A nanobody against a DUF7126 family protein

The surface this nanobody covered, on a DUF7126 family protein, ran from a leucine-bearing loop, along a helix carrying glutamates, to the neighbouring strands.

Here is the target: FERFCNVVGVTPDNVTEALEERGADVAHADGTANRPALEEAGIVDADLLVVTDAGLATAITVANDLNPDLRVVIYAHDSVPEAFKGQAGHIIDPELLGSETLAEELV

And here is the starting nanobody: QVQLQESGGGLVQPGGSLRLSCAASGDIFIIVSAGWYRQAPGHQRELVAVKGDLFREDYTESVKGRFTISRDNARKMVYLQMNSLKPEDTAVYYCNARIILPGDYGGPPDNYWGQGTQVTVSS

The predicted pose of the binder on its target:
Amino acid sequence: FERFCNVVGVTPDNVTEALEERGADVAHADGTANRPALEEAGIVDADLLVVTDAGLATAITVANDLNPDLRVVIYAHDSVPEAFKGQAGHIIDPELLGSETLAEELV
Amino acid sequence: QVQLQESGGGLVQPGGSLRLSCAASGDIFIIVSAGWYRQAPGHQRELVAVKGDLFREDYTESVKGRFTISRDNARKMVYLQMNSLKPEDTAVYYCNARIILPGDYGGPPDNYWGQGTQVTVSS
Repeated sequence: FERFCNVVGVTPDNVTEALEERGADVAHADGTANRPALEEAGIVDADLLVVTDAGLATAITVANDLNPDLRVVIYAHDSVPEAFKGQAGHIIDPELLGSETLAEELV
Repeated sequence: QVQLQESGGGLVQPGGSLRLSCAASGDIFIIVSAGWYRQAPGHQRELVAVKGDLFREDYTESVKGRFTISRDNARKMVYLQMNSLKPEDTAVYYCNARIILPGDYGGPPDNYWGQGTQVTVSS
């Protein structure tokens, strides 16, 4: 059981580690997360994109263009409380939900 | 405090269907994952299905294609639709939820269990 998760931006090691402990295969796009970086990280065949810098949210548009079936989560401090109310988990605040718990919801 | 209450169990003929429901009550920040376990006499409790809050949805091999888990977060409900039931599905079914309470933000979820509901598949 393998998954590719592209983590964009500066990621605490515990996010990557938590996903890998649950069996995900994690690759990283560089800090600009432009199209070449996303392609090099394997976004075209990825199941999941985790964005850890809300300032890089434009990468989501590029990633969705390259992979229309991609599932996307923003895991960054720019939280909206509604992200935790269950129907649309687009933005998740690390202070409200730890990385191991996030991995449980994803993988 | 948080409580889980199952319903929908019963006696059904092979090939039949049942829908199990689990209602979560209490003050809940988030149900991180919820699922169903079952235990037949003389057997260990086993996972049947689990659904996370975002994308996770897993089934034990013997129920794939026959059982479907779903959640209604607004109503704090978890469902298990069981189709094409077989005698080997006979068991007590337990709702499980991993829950973070208000005020416990950033910490790990705790496990909560229902009391179980009997499903009997017999001709």

Nothing here was measured: the structures were computed, and each change in binding reflects how a prediction rated that mutant's interface. Residues are numbered sequentially along each chain, without an antibody numbering scheme. Every mutation was made in the binder, on the best design so far, which I will call the parent.

We begin in CDR3 with G106→Q. The glycine made a backbone-to-backbone hydrogen bond with target L96. With glutamine installed, the nanobody was predicted to be a far inferior binder, and the parent stayed. The mutant could not be placed reliably on the target. A backbone bond needs no particular side chain, so the contacts leave this loss unexplained.

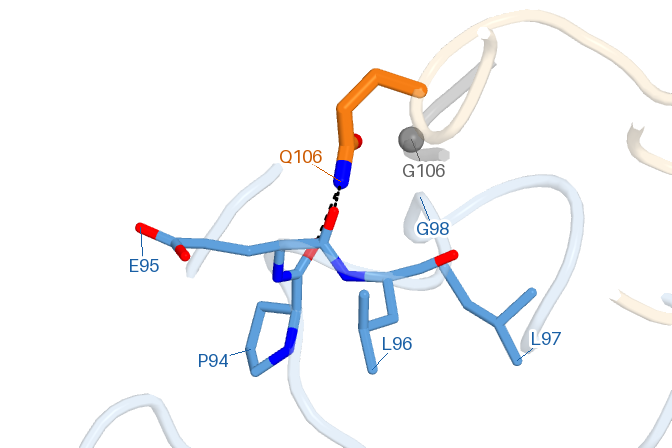
G106→Q beside target P94 through G98, with the old side chain in gray, the new one in orange and the target's residues in blue. Only one of the repeated predictions is pictured each time, with dashes for its possible hydrogen bonds; some don't hold up in repeat predictions, and the text doesn't count them.

The next mutant combined V32→S in CDR1 with G107→N in CDR3. The valine rested against target T101, E104 and E105, while the glycine only grazed T101. The computed effect was strongly unfavorable for binding, and both were dropped. No dependable complex emerged. Losing the valine's packing may have mattered, but we cannot divide the blame.

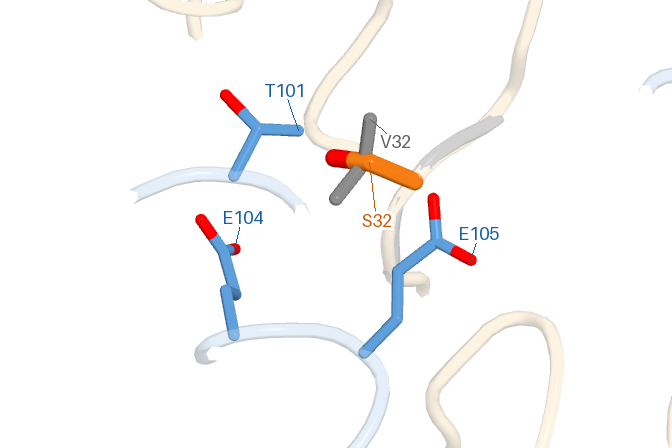
V32→S, laid onto the parent's pose, near target T101, E104 and E105.

Also in CDR1 came S33→R. The serine touched target E104 and hydrogen-bonded to it. This mutant was predicted to bind more tightly than the parent, and replaced it. The arginine formed salt bridges with target E104 and E105, so a long, positive side chain probably suited this acidic patch. Elsewhere, binder D53 lost its close approach to the like-charged target E105, binder L54 reached target I92, and binder R56 bonded to the backbone of target E104, although binder V32 lost touch with that glutamate.

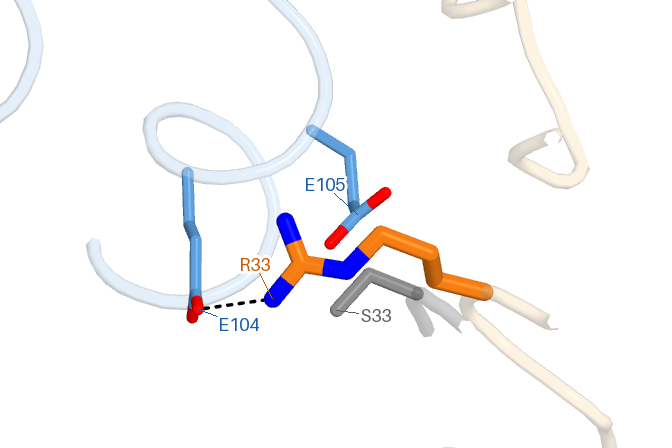
S33→R with target E104 and E105.

Then came V32→K, where the valine now lay against target T101 and E105. Introduced into this parent, lysine was a major setback for modelled binding and was discarded. The complex became too uncertain to read. Despite the acids nearby, this spot may need a compact, nonpolar group more than a charge.

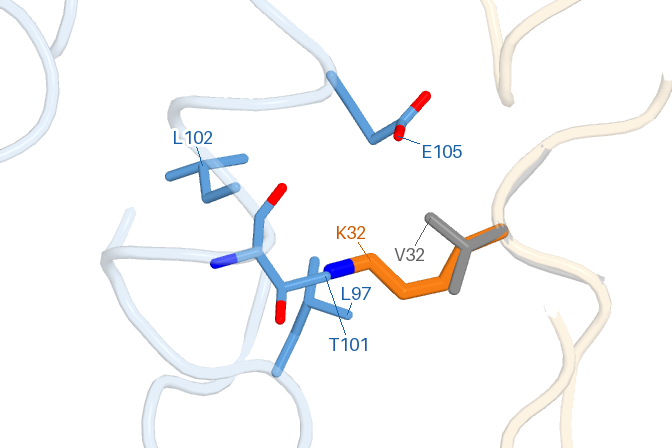
V32→K, superimposed on the parent's pose, among target L97, T101, L102 and E105.

In CDR2, the binder was changed by R56→N, at an arginine that hydrogen-bonded to the backbone of target E104 and V107. What followed was a severe predicted impairment, so arginine remained. The mutant had no trustworthy placement. Asparagine can also donate hydrogen bonds, but it was plausibly too short to span the gap.

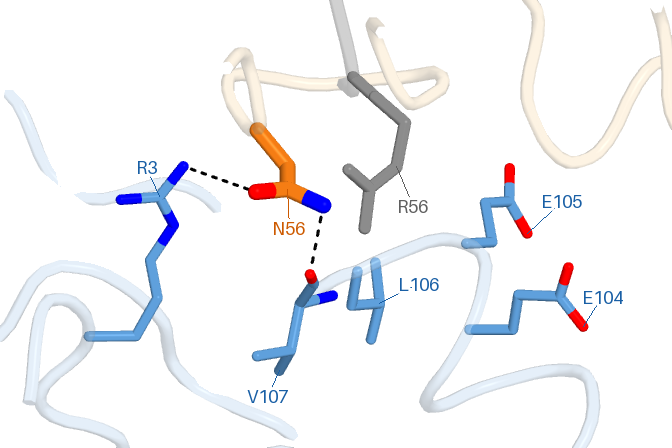
R56→N with target R3 and E104 through V107.

Nearby, L54→Q replaced a leucine nestled against target H90, I92 and L106. In terms of expected binding, the mutant was far inferior to the parent and was set aside. It found no convincing position on the target. Glutamine is close to leucine in size, which suggests that its polar amide was a poor match for this largely greasy patch.

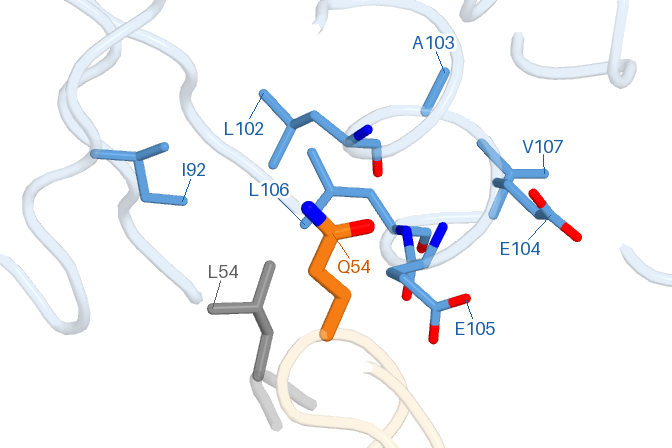
L54→Q, overlaid on the parent's pose, with target I92 and L102 through V107.

Back in CDR3, G106→R altered the glycine whose backbone bonded to target L96. With arginine installed, the nanobody was predicted to be a roughly equivalent binder, and glycine was kept. The arginine preserved that bond, added one to the backbone of target P94, and leaned on target E95 and G98. So a side chain could fit here, though extra contacts brought no clear gain. Why glutamine fared so differently remained unclear.

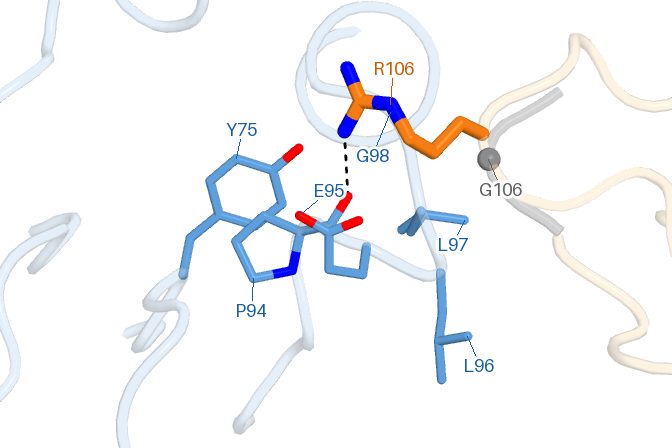
G106→R with target Y75 and P94 through G98.

Another mutant paired L54→P with P109→R. The leucine contacted target H90, I92 and L106, and the CDR3 proline sat against target T101. The predicted effect on binding was highly unfavorable, and neither was retained. There was no reliable complex to inspect. Proline restricts the backbone, so adding one or removing one could each have reshaped a loop.

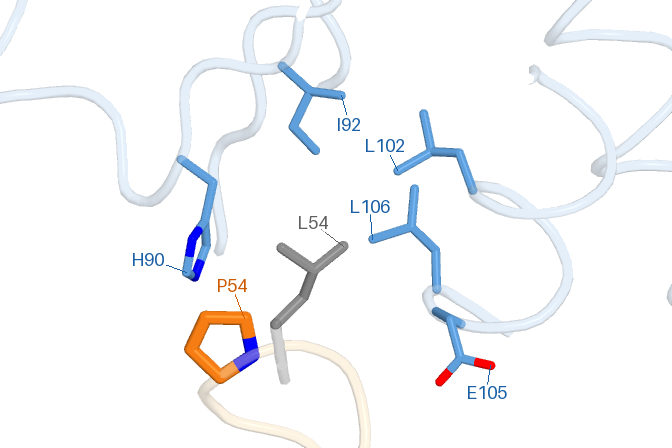
L54→P, placed on the parent's pose, with target H90, I92, L102, E105 and L106.

P109→R also appeared alongside P108→A. Binder P108 only brushed target T101, while binder P109 rested on it. The mutant was computed to bind far more loosely than the parent, which stood. Again its placement was uncertain. These prolines may have braced CDR3, but neither double mutant isolated the mutation they shared.

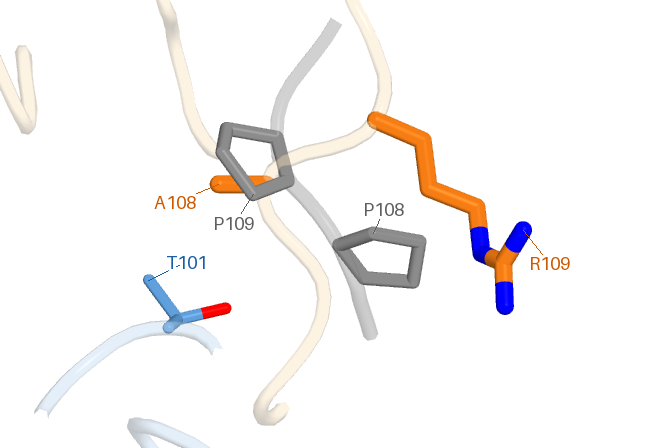
P108→A and P109→R, laid onto the parent's pose, near target T101.

In CDR2, D53→Y replaced an aspartate that scarcely reached target H90. Introduced into this binder, tyrosine was about neutral for predicted binding and was not adopted. It made only glancing contact with target H90 and E105, while binder R33 gained a hydrogen bond to the backbone of target E104. Apparently, trading the negative charge for a ring with little to rest on was not enough.

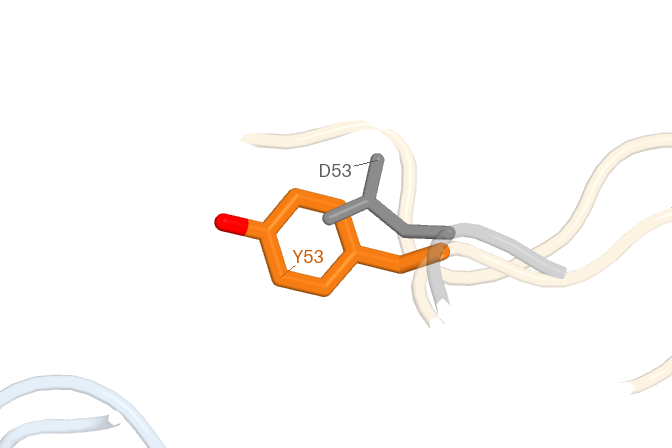
D53→Y, with no target residue close enough to be drawn.

The binder was next changed by R33→N, at the arginine bridging target E104 and E105. What followed was an impairment in modelled binding, so arginine stayed. Asparagine hydrogen-bonded to target E104, much as serine had, but the salt bridges were gone. Binder L54 gained contact with target E105, and binder R56 came near the like-charged target R22. Together, serine and asparagine suggest that a neutral hydrogen bond could not replace arginine's charge and reach.

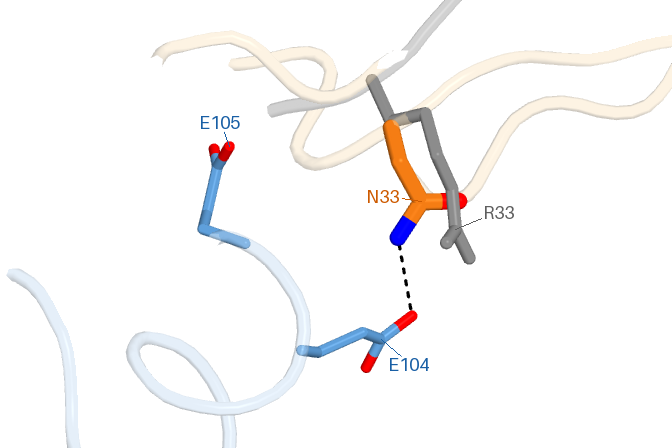
R33→N with target E104 and E105.

P109→T changed only the proline lying against target T101. In terms of binding the target, threonine was predicted to leave the nanobody far inferior to the parent, and it was rejected. No well-defined complex resulted. This time the loss belonged to position 109 alone, perhaps because the proline ring held the loop in shape.

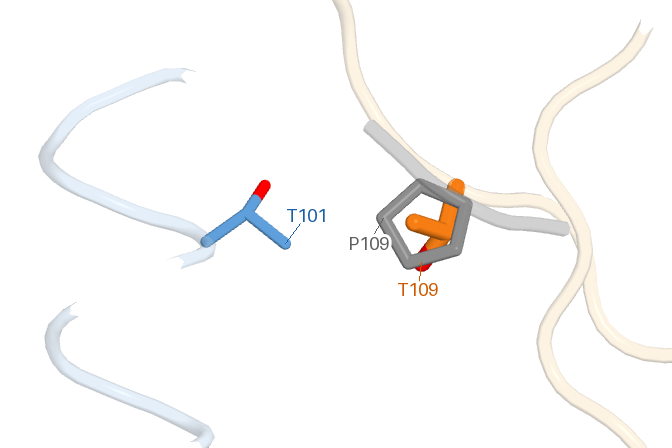
P109→T beside target T101.

Then I30→V and D53→M came together. In this parent the CDR1 isoleucine had no consistent contact with the target, and the aspartate just skimmed target H90. With both installed, the nanobody was predicted to be a superior binder, and it became the parent. The valine likewise made no steady contact, but the methionine settled against target L97, and binder L54 picked up target E105. A flexible, nonpolar chain may have reached a leucine that aspartate and tyrosine did not, although neither mutation was tested alone.

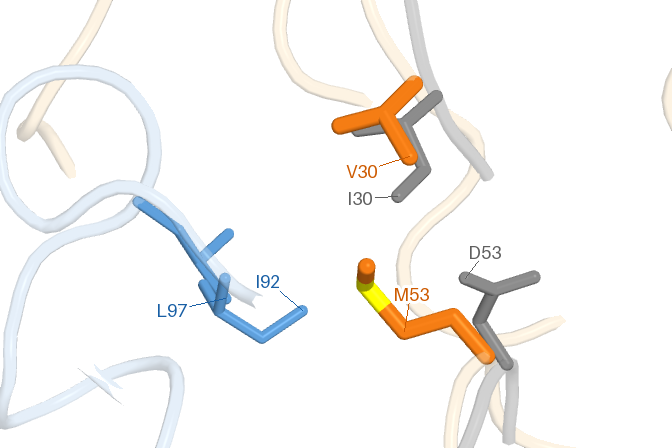
I30→V and D53→M with target I92 and L97.

In CDR3, Y105→P replaced a tyrosine that leaned on target L96. The computed effect was roughly neutral for binding, and the parent was unchanged. Proline only lightly touched target E95 and L96. Since so little followed from removing it, the aromatic ring was probably not essential.

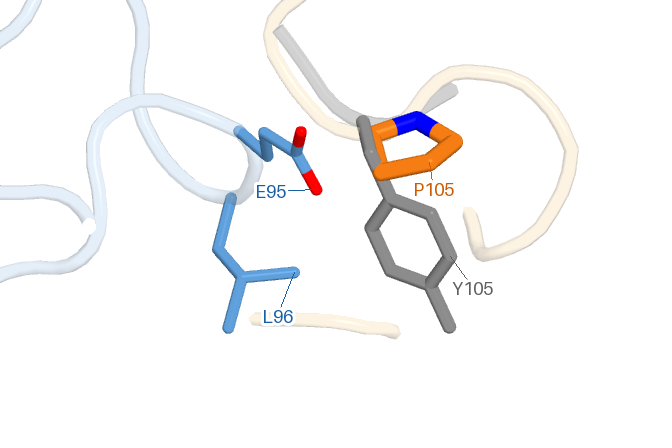
Y105→P with target E95 and L96.

V32→W took us back to the valine against target T101 and E105. This mutant was expected to bind much more loosely than the parent and went no further. Tryptophan spread across target I92, L97, T101, L102 and E105, but binder R33 lost its packing against target E105, and binder M53 lost target L97. The bulky ring seems to have made its contacts at its neighbours' expense.

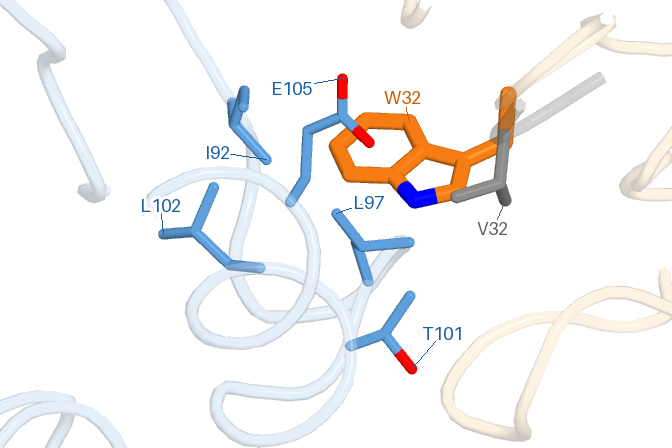
V32→W among target I92, L97, T101, L102 and E105.

Y105→I exchanged the tyrosine resting on target L96 for a branched hydrocarbon. Introduced into this binder, isoleucine was an improvement for predicted binding, and it was carried forward. It also lay against target L96, while in CDR2 binder F55 gained contact with target G89. Isoleucine may have fitted the leucine more snugly than tyrosine or proline, though the contacts changed too little to settle that.

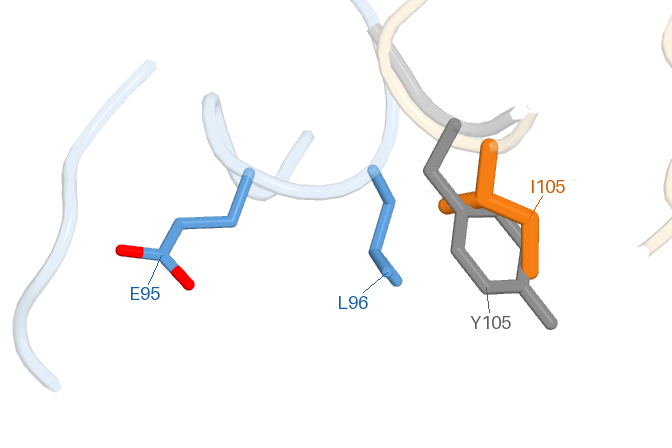
Y105→I with target E95 and L96.

This new parent was changed by V32→N, again at the valine touching target T101 and E105. What followed was a steep fall in computed binding, and valine was retained. Asparagine contacted target E105 and hydrogen-bonded to it, but no longer rested on T101. The polar bond evidently did not repay the lost fit, consistent with a site that prefers something small and nonpolar.

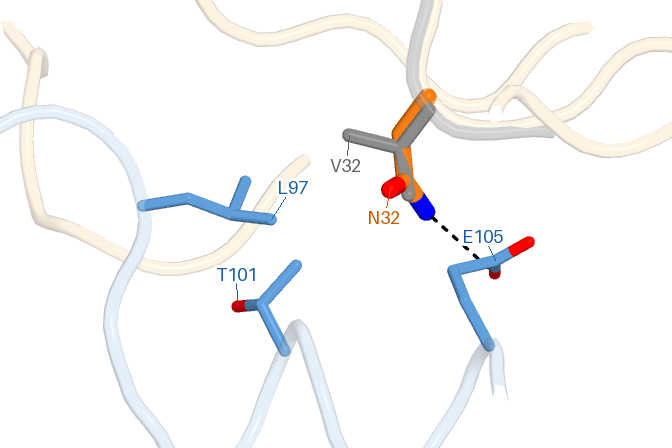
V32→N with target L97, T101 and E105.

P109→Y put an aromatic side chain in place of the proline on target T101. In terms of predicted binding, the mutant was far inferior to the parent and was not kept. Tyrosine still lay against target T101, while binder F55 lost target G89. Touching the threonine was therefore not sufficient, which supports the idea that proline's value lay in shaping the backbone.

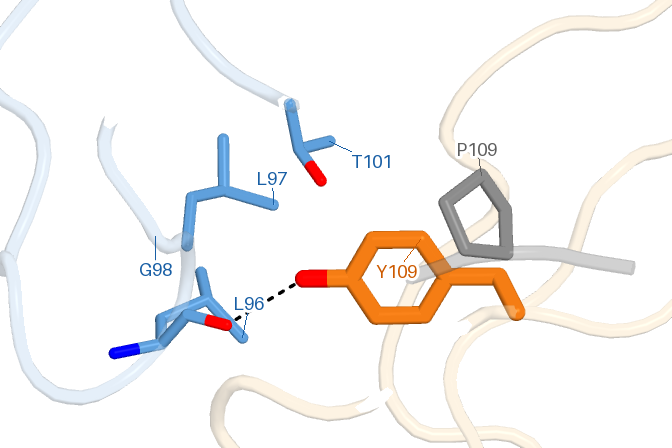
P109→Y with target L96, L97, G98 and T101.

The best design overall carried I30→V, S33→R, D53→M and Y105→I. It was predicted to bind far better than the starting nanobody, with a confidently modelled interface.

Here is its sequence: QVQLQESGGGLVQPGGSLRLSCAASGDIFVIVRAGWYRQAPGHQRELVAVKGMLFREDYTESVKGRFTISRDNARKMVYLQMNSLKPEDTAVYYCNARIILPGDIGGPPDNYWGQGTQVTVSS

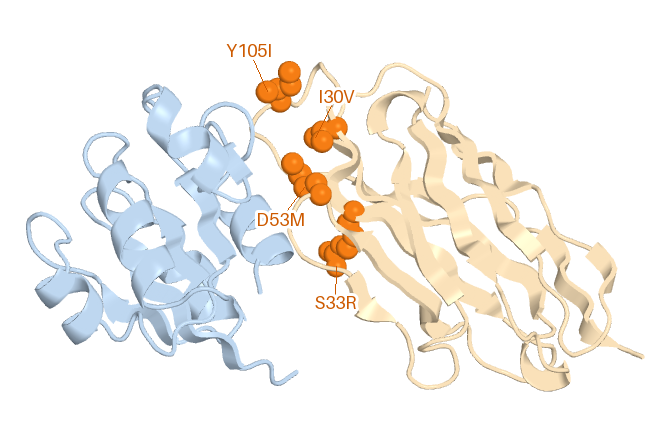
The whole final complex, with the target in pale blue, the binder in pale orange and the side chains that differ from the start as orange spheres.

So what did this target want? At its acidic helix, the predictions favored long, positive side chains: binder R33 paired with target E104 and E105, and binder R56 reached the backbone of target E104 and V107. Beside them they favored a compact, nonpolar valine at binder position 32, against target T101 and E105, and a proline at binder position 109, also on target T101.

Across the greasier surfaces they favored nonpolar partners: binder L54 on target H90, I92 and L106, binder I105 on target L96, and probably binder M53 on target L97. Binder F29 on target L96, binder F55 on the target's strands and binder R98 at target E104 also formed part of the interface, but were never varied. Binder position 106 supplied a backbone bond to target L96, with glycine or arginine serving about equally and glutamine faring far worse.

The predictions argued against polar, charged or bulky replacements at binder position 32, a polar one at 54, short neutral ones at 33 and 56, and giving up the proline at 109. They gave no reward for added contacts as such, and appeared to favor side chains that suited their own patch while leaving their neighbours' packing intact.